Side-chain replacements in a nanobody against a LAGLIDADG homing endonuclease

The target is a homing endonuclease LAGLIDADG domain-containing protein from Hadesarchaea archaeon B3_Hades.

Target sequence: MKALTGYEQGFLEGVIDGEGHLYAYESRQQKKWTHWHVGLSIANNSKKLLEKVEQIVGKGSWICKNGKSWELRYSSNTLRWLLPQLNLIVNREKKEKILKILSILKHGRNRFTPSYDNRIRAILSIKSP

Starting nanobody binder, numbered sequentially along the chain: EVQLVESGGGLVQAGGSLRLSCVASGITLSGLILAWYRQPPGNERDWVATIYEEALIYADSVKGRFTVSRDNAKNTLYLQMNSLEPEDTATYYCWDNKNRIWGQGTLVTVSS

The predicted pose of the binder on its target:
Amino acid sequence: MKALTGYEQGFLEGVIDGEGHLYAYESRQQKKWTHWHVGLSIANNSKKLLEKVEQIVGKGSWICKNGKSWELRYSSNTLRWLLPQLNLIVNREKKEKILKILSILKHGRNRFTPSYDNRIRAILSIKSP
Amino acid sequence: EVQLVESGGGLVQAGGSLRLSCVASGITLSGLILAWYRQPPGNERDWVATIYEEALIYADSVKGRFTVSRDNAKNTLYLQMNSLEPEDTATYYCWDNKNRIWGQGTLVTVSS
């Protein structure tokens, strides 16, 4: 959970705003509970670009689609220490919402409940079921 | 000129408490993303906690023991540290995301 240099911050800010996708969405398993997926995805045809991201941020999850495009993913655990260090322009509003979600999501040991789900939906400005 | 000045560090016995302060000048802290970091002797700076508006985010190693807060009237960021352990020994820094500046740090030593 390192402090980024100014160089590393500028590089990641450019890559994430240009190629990145900050996401926060629910997936429903059966009728009983919701699992929230919060993270960062960066996709590019150049594996070398994503390898540089991984050198700075640390180990991520790799996906290769059709042998031609690469995706590097980071979970909410990484975003907790990474996002506060980045001044994003394109993704500023989504970053701010995700920071608020991260303060509600307890580290791995908490189950989503209707009250947690409704709080997250309110942050994302989506209706409760 | 933007400056952050940490204070409140010192020597404390294990199980004790300290409150660190970070006073800002040249900027208004309200609305900013602010953080505490710590650098244990011989190690890199490591993230401790972040505050942004009402959102409080903590590293696993300090959750439940440390509380970050802000007093907008005093333009001051705080870190309340309870149940201190020898592993909490470090120089503590406050950090301002917008201006990318660090304070000079305040040393916390936790003795057995």

All structures and outcomes here are computed predictions, and none has been checked by experiment.

1. Is the binder with p.Ala55Ser and p.Ile57Val, both in CDR2, expected to keep, gain or lose binding? It is likely to lose binding. Ser55 stays against target Lys100 and adds a hydrogen bond to target Ser103, but the shorter Val57 no longer reaches target Leu99. Among other shifts, binder Tyr52 also leaves that leucine. Reduced hydrophobic cover may outweigh the new bond. The starting design remains the parent sequence.

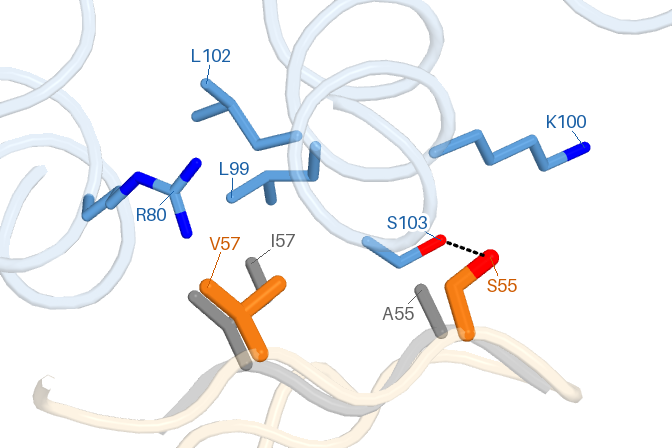
The p.Ile57Val and p.Ala55Ser sites, with old side chains in gray, new ones in orange, and target Arg80, Leu99, Lys100, Leu102 and Ser103 in blue. In every panel, a dashed line is a polar contact in that particular model; the discussion ignores those that don't recur across predictions.

2. Is predicted binding lower or higher after p.Glu53Trp and p.Leu56Thr in CDR2? Much lower. In the parent sequence, Glu53 forms a salt bridge with target Lys100, while Leu56 only grazes target Ser103. The variant cannot be placed reliably on the target, so its contacts are unknown. Tryptophan cannot supply the negative charge, which may matter, but either replacement could be responsible. Neither is kept.

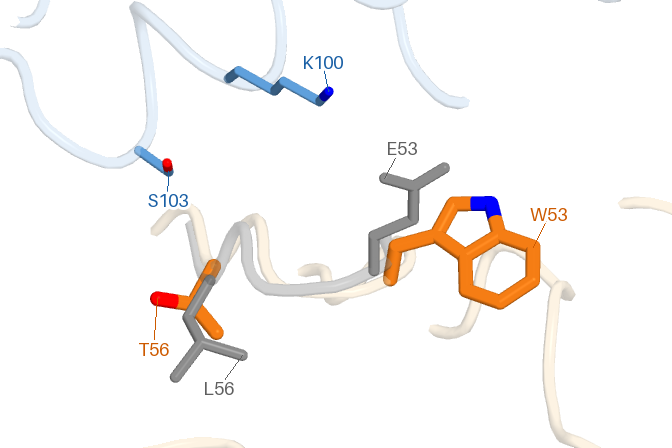
The p.Glu53Trp and p.Leu56Thr sites with target Lys100 and Ser103.

3. Do p.Glu54Tyr and p.Leu56Gly help or hurt modelled binding? They hurt badly. These CDR2 residues lie at the rim of the interface, with Glu54 brushing target Lys100 and Leu56 brushing target Ser103. Such light contacts do not explain why the variant lacks a dependable binding position. Glycine might loosen the loop, or the lost charge might matter near the lysine. The parent sequence stands.

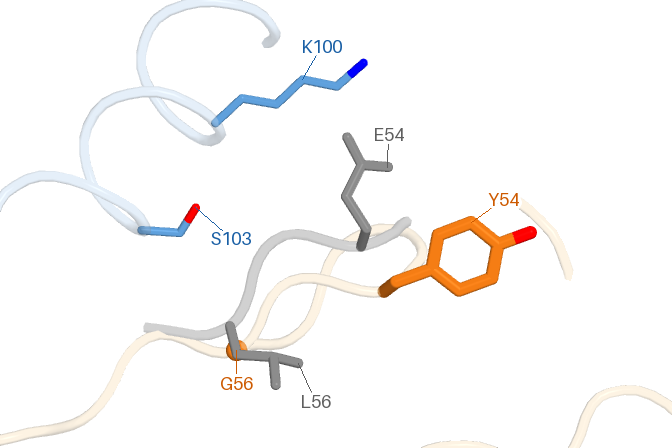
The p.Leu56Gly and p.Glu54Tyr variant overlaid on the parent's pose, with target Lys100 and Ser103.

4. How is the computed favourability of binding affected by p.Thr50Ala and p.Tyr58Trp in CDR2? It goes down sharply. Binder Thr50 rests against target Pro84, whereas binder Tyr58 has no lasting contact with the target. No trustworthy complex emerges for the variant. Alanine may leave a gap beside the proline, or the larger tryptophan may disturb the binder's own structure. Both replacements are dropped.

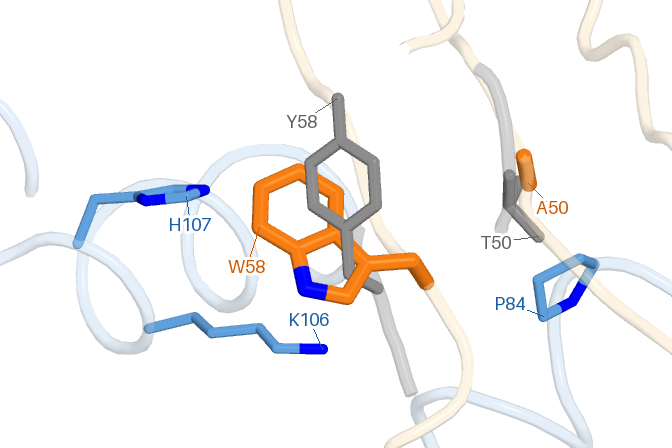
The p.Tyr58Trp and p.Thr50Ala sites with target Pro84, Lys106 and His107.

5. In which direction are p.Ile33Leu in CDR1 and p.Leu56Val in CDR2 predicted to shift affinity? Downward, and by a lot. Binder Ile33 sits against target Pro84 and Leu99, and Leu56 is peripheral; where their replacements would sit is uncertain. Both changes preserve hydrophobic character, which suggests that side-chain shape matters at one or both positions. The parent sequence is unchanged.

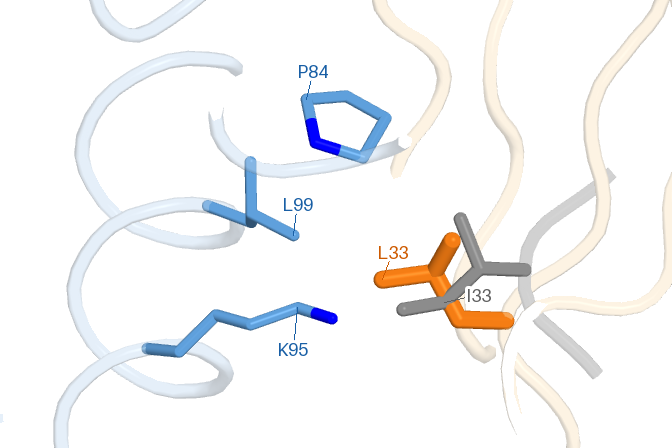
The p.Ile33Leu site with target Pro84, Lys95 and Leu99.

6. Is the variant with p.Leu32Gly in CDR1 and p.Tyr52Phe in CDR2 expected to keep, gain or lose binding? It is likely to gain a great deal. Phe52 gives up the tyrosine's hydrogen bond to target Glu96 but keeps its ring against target Glu96 and Leu99. Binder position 32 makes no steady contact before or after. Elsewhere, binder Arg45 now meets target Ala3, and binder Asn97 meets target Gln85. A less polar ring may suit the leucine surface, or glycine may let CDR1 settle differently; the two effects cannot be separated. Both replacements enter the parent sequence.

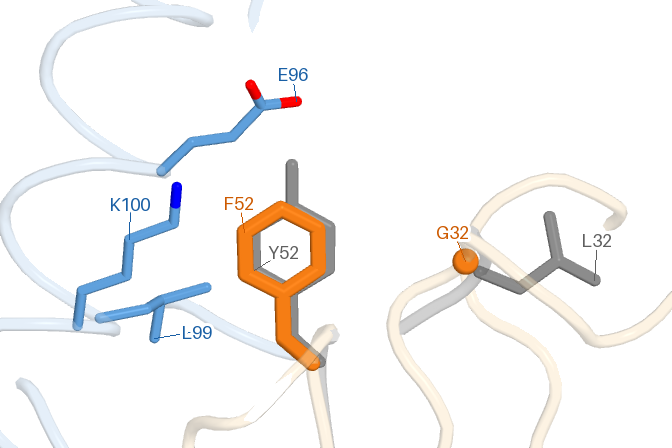
The p.Tyr52Phe and p.Leu32Gly sites with target Glu96, Leu99 and Lys100.

7. Is modelled binding lower or higher after p.Ile33Val in CDR1 and p.Arg100Asp in CDR3? Far lower. Binder Arg100 forms a salt bridge with target Glu13, and aspartate would bring like charges together there. Valine also offers less surface than Ile33 for covering target Pro84 and Leu99. Both explanations are inferences, since the variant has no reliable bound structure. It is discarded.

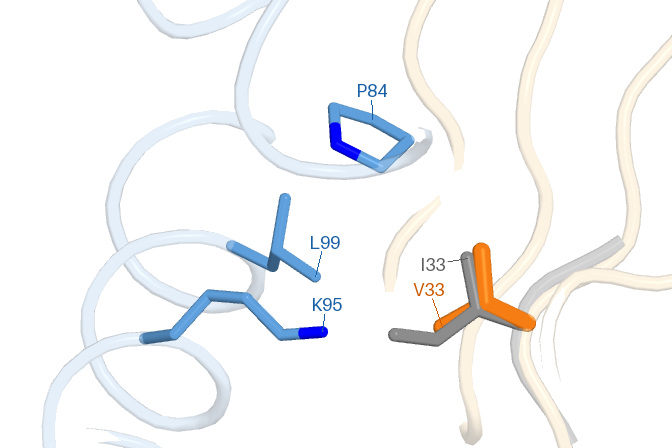
The p.Ile33Val replacement overlaid on the parent's pose, with target Pro84, Lys95 and Leu99.

8. Do p.Phe52Tyr in CDR2 and p.Lys98His in CDR3 help or hurt predicted binding? They hurt. Tyr52 regains its hydrogen bond to target Glu96 and retains the ring's packing, while binder residue 98 only skims target Asn87 as either lysine or histidine. The contacts offer no clear cause. The result fits a preference for phenylalanine, though histidine could share the blame. The parent sequence keeps Phe52 and Lys98.

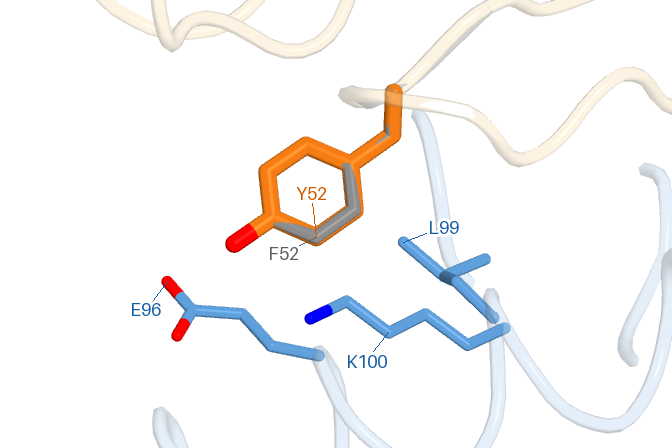
The p.Phe52Tyr site with target Glu96, Leu99 and Lys100.

9. How is the computed favourability of binding affected by p.Phe52Tyr together with p.Arg100His? It goes down steeply. The parent sequence sets Phe52 against target Glu96 and Leu99 and pairs Arg100 with target Glu13, but the variant's placement is unresolved. Tyr52 permits a defined complex in step 8, so suspicion falls on histidine, which is shorter than arginine, mostly uncharged and poorly suited to the salt bridge. Neither replacement is carried forward.

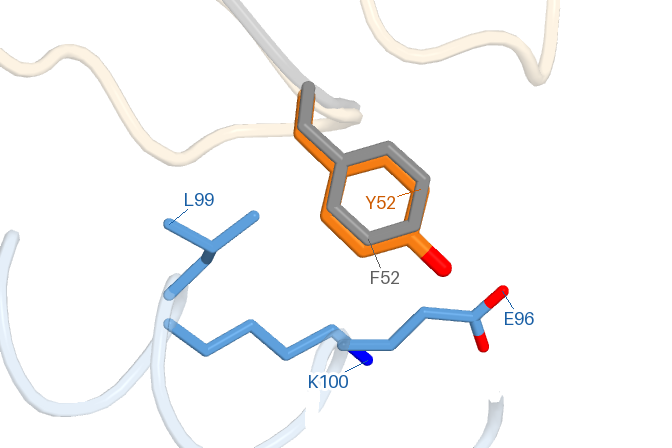
Target Glu96, Leu99 and Lys100 around the binder's p.Phe52Tyr replacement.

10. In which direction are p.Ile57Leu in CDR2 and p.Asn99Arg in CDR3 predicted to shift affinity? Upward; affinity likely rises. Ile57 contacts target Arg80, Leu99 and Ser103, whereas Leu57 lies against target Leu102 and Ser103. Binder position 99 has no persistent contact in either form. Binder Arg45 loses its packing with target Ala3, and binder Asn97 its hydrogen bond to the backbone of target Pro84, so the contacts do not readily explain the gain. Leucine may fit this helix better, or arginine may act indirectly. Both join the parent sequence.

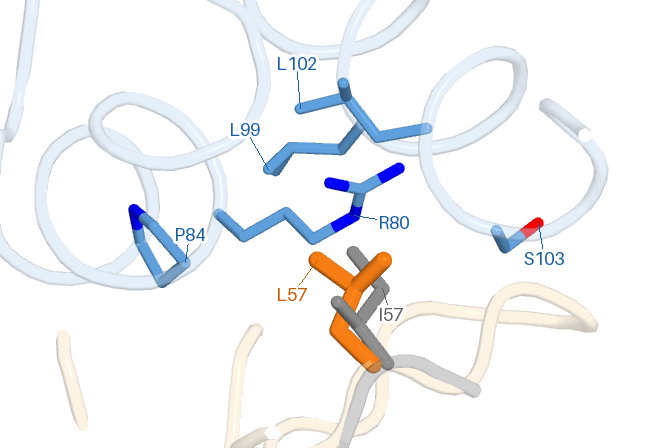
The p.Ile57Leu site with target Arg80, Pro84, Leu99, Leu102 and Ser103.

11. Is the variant with p.Phe52Glu in CDR2 and p.Asn97Tyr in CDR3 expected to keep, gain or lose binding? It is likely to lose heavily. Glutamate would remove the ring covering target Glu96, Leu99 and Lys100 and put a negative charge near the first of these. Tyrosine may be too bulky to preserve the hydrogen bonds between binder Asn97 and target Asn87. There is no dependable structure to check either idea against, and the parent sequence stays.

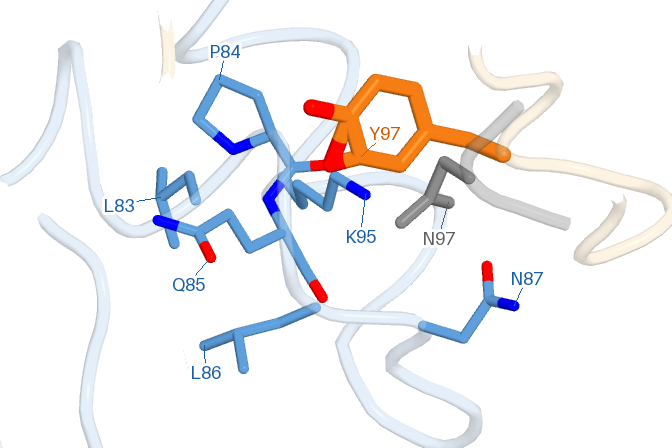
The p.Asn97Tyr site with target Leu83, Pro84, Gln85, Leu86, Asn87 and Lys95.

12. Is predicted binding lower or higher after p.Ile33Leu in CDR1 and p.Phe52Tyr in CDR2? Much lower. Binder Ile33 and Phe52 both lean on target Leu99, so the replacements alter one shared patch, and no convincing bound arrangement results. Leu33 also accompanies a large loss in step 5, suggesting that isoleucine's branching suits this surface, although it is never changed alone. The pair is set aside.

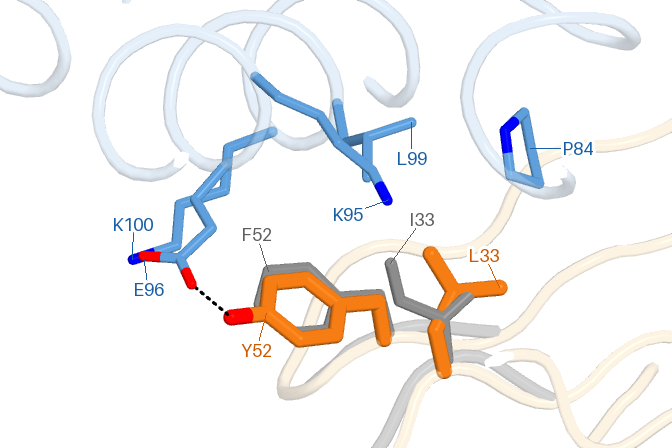
The p.Phe52Tyr and p.Ile33Leu sites with target Pro84, Lys95, Glu96, Leu99 and Lys100.

13. Do p.Leu56Phe in CDR2 and p.Arg100Met in CDR3 help or hurt expected binding? They hurt greatly. Methionine is long and flexible but lacks the charge that pairs binder Arg100 with target Glu13. Phenylalanine adds bulk where binder Leu56 scarcely reaches target Ser103. The variant's contacts cannot be assigned with confidence, and either change could account for the loss. The parent sequence is retained.

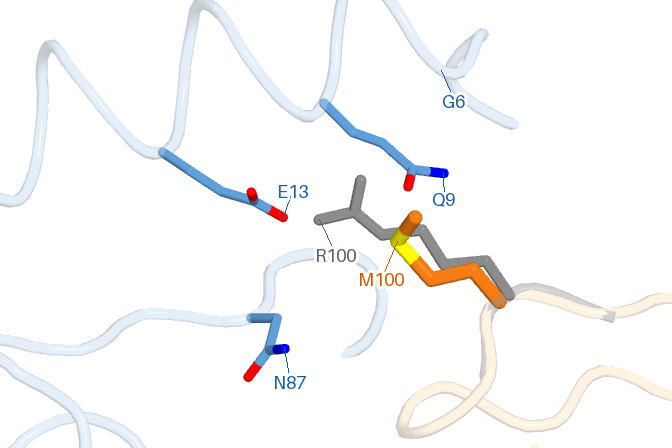
The p.Arg100Met site with target Gly6, Gln9, Glu13 and Asn87.

14. How is the modelled favourability of binding affected by p.Leu56Lys and p.Leu57Glu in CDR2? It goes down markedly. The Lys56 backbone gains a hydrogen bond to target Lys106, and Glu57 forms salt bridges with target Arg80 and Lys106, plus a hydrogen bond to the backbone of target Ser103. However, the leucine's packing against target Leu102 and Ser103 disappears, and binder Trp47, Ala55 and Ala59 lose contact with target Arg80, Lys100 and Met1, respectively. The new polar bonds may not repay the lost packing and the cost of stripping water from charged groups. Neither replacement is kept.

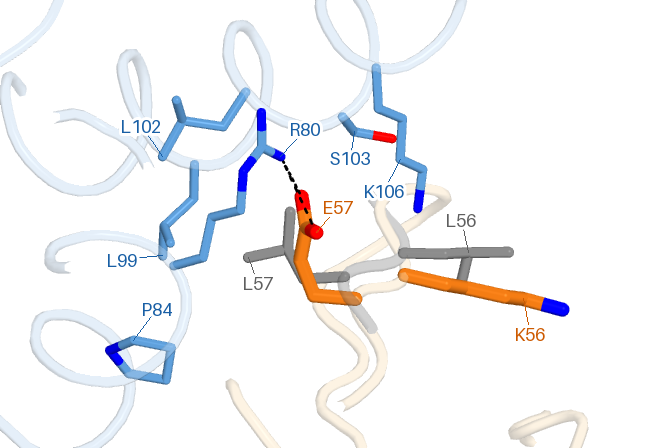
The p.Leu57Glu and p.Leu56Lys sites with target Arg80, Pro84, Leu99, Leu102, Ser103 and Lys106.

15. In which direction are p.Ile33Trp in CDR1 and p.Trp95Tyr in CDR3 predicted to shift affinity? Strongly downward. In the parent sequence, Ile33 fits against target Pro84 and Leu99, while Trp95 makes only glancing contact with target Gln9 and Pro84. Tryptophan at 33 may crowd the interface, and the smaller ring at 95 may support it less well, but the variant's geometry is too uncertain to tell. Both are dropped.

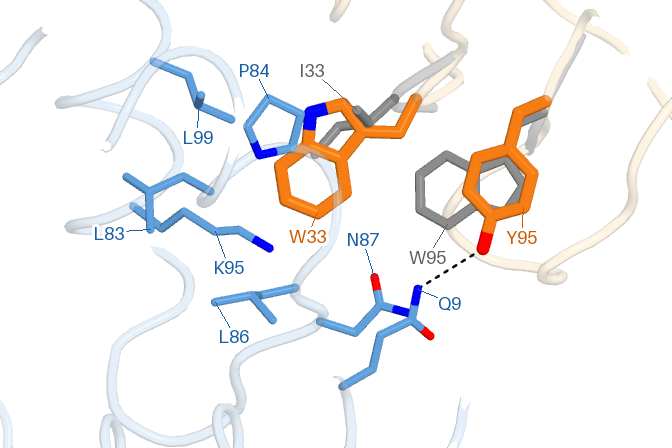
The p.Ile33Trp and p.Trp95Tyr sites with target Gln9, Leu83, Pro84, Leu86, Asn87, Lys95 and Leu99.

16. Is the variant with p.Leu57Ile in CDR2 and p.Asn97Ala in CDR3 expected to keep, gain or lose binding? It is likely to lose a great deal. Binder Leu57 meets target Leu102 and Ser103, and binder Asn97 hydrogen-bonds to target Asn87 through both backbone and side chain. The variant finds no well-defined position. Since Ile57 is tolerated in earlier parent sequences, alanine's inability to make the side-chain bond is the more plausible cause. The parent sequence stands.

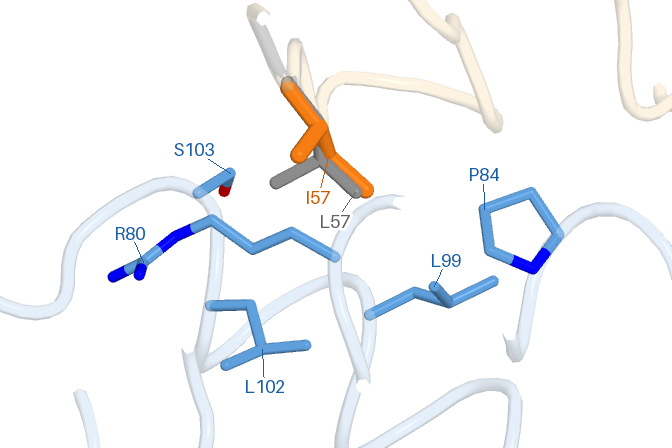
The p.Leu57Ile replacement overlaid on the parent's pose, with target Arg80, Pro84, Leu99, Leu102 and Ser103.

The best design overall comes from step 10 and carries p.Leu32Gly, p.Tyr52Phe, p.Ile57Leu and p.Asn99Arg. It is predicted to bind far better than the starting design, and its interface is modelled with confidence.

Final sequence: EVQLVESGGGLVQAGGSLRLSCVASGITLSGGILAWYRQPPGNERDWVATIFEEALLYADSVKGRFTVSRDNAKNTLYLQMNSLEPEDTATYYCWDNKRRIWGQGTLVTVSS

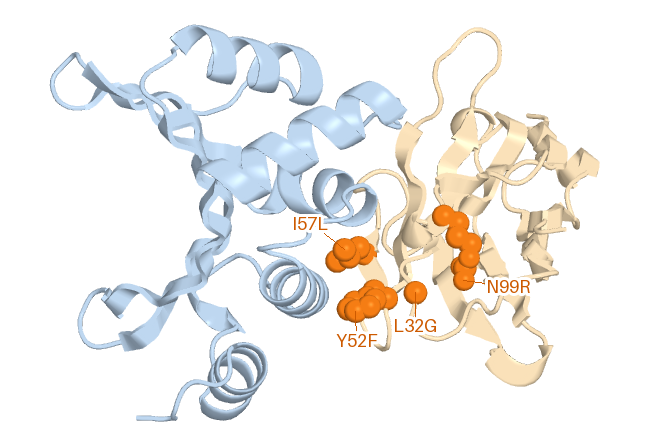
The whole final complex, with the target in pale blue, the binder in pale orange and side chains that differ from the start as orange spheres.

The predictions favour a binder that covers target Pro84, Leu99 and Leu102 with closely fitting, largely nonpolar side chains: branched Ile33, small Thr50, aromatic Phe52 and aliphatic Leu57. Binder Gly32 and Arg99 accompany the gains without steady contacts, and because every replacement comes in a pair, individual credit remains uncertain.

Around this patch, the favoured binder offers acidic Glu53 to target Lys100, basic Arg100 to target Glu13, and the compact amide of Asn97 to target Asn87. Its framework, never varied here, also contributes. Binder Tyr37, Trp47 and Trp102 together lay aromatic rings against target Met1, Ala3, Arg80, Trp81 and Gln85, while binder Arg45 and Trp47 form backbone hydrogen bonds with the start of the target chain.

The predictions argue against reshaping binder Ile33, removing the charge of Arg100, replacing Asn97, or introducing glutamate at 52 or 57. They also favour keeping binder Leu56, since every variant that changes it fares much worse despite its slight contact. Extra hydrogen bonds and salt bridges are not favoured where they come at the expense of hydrophobic packing.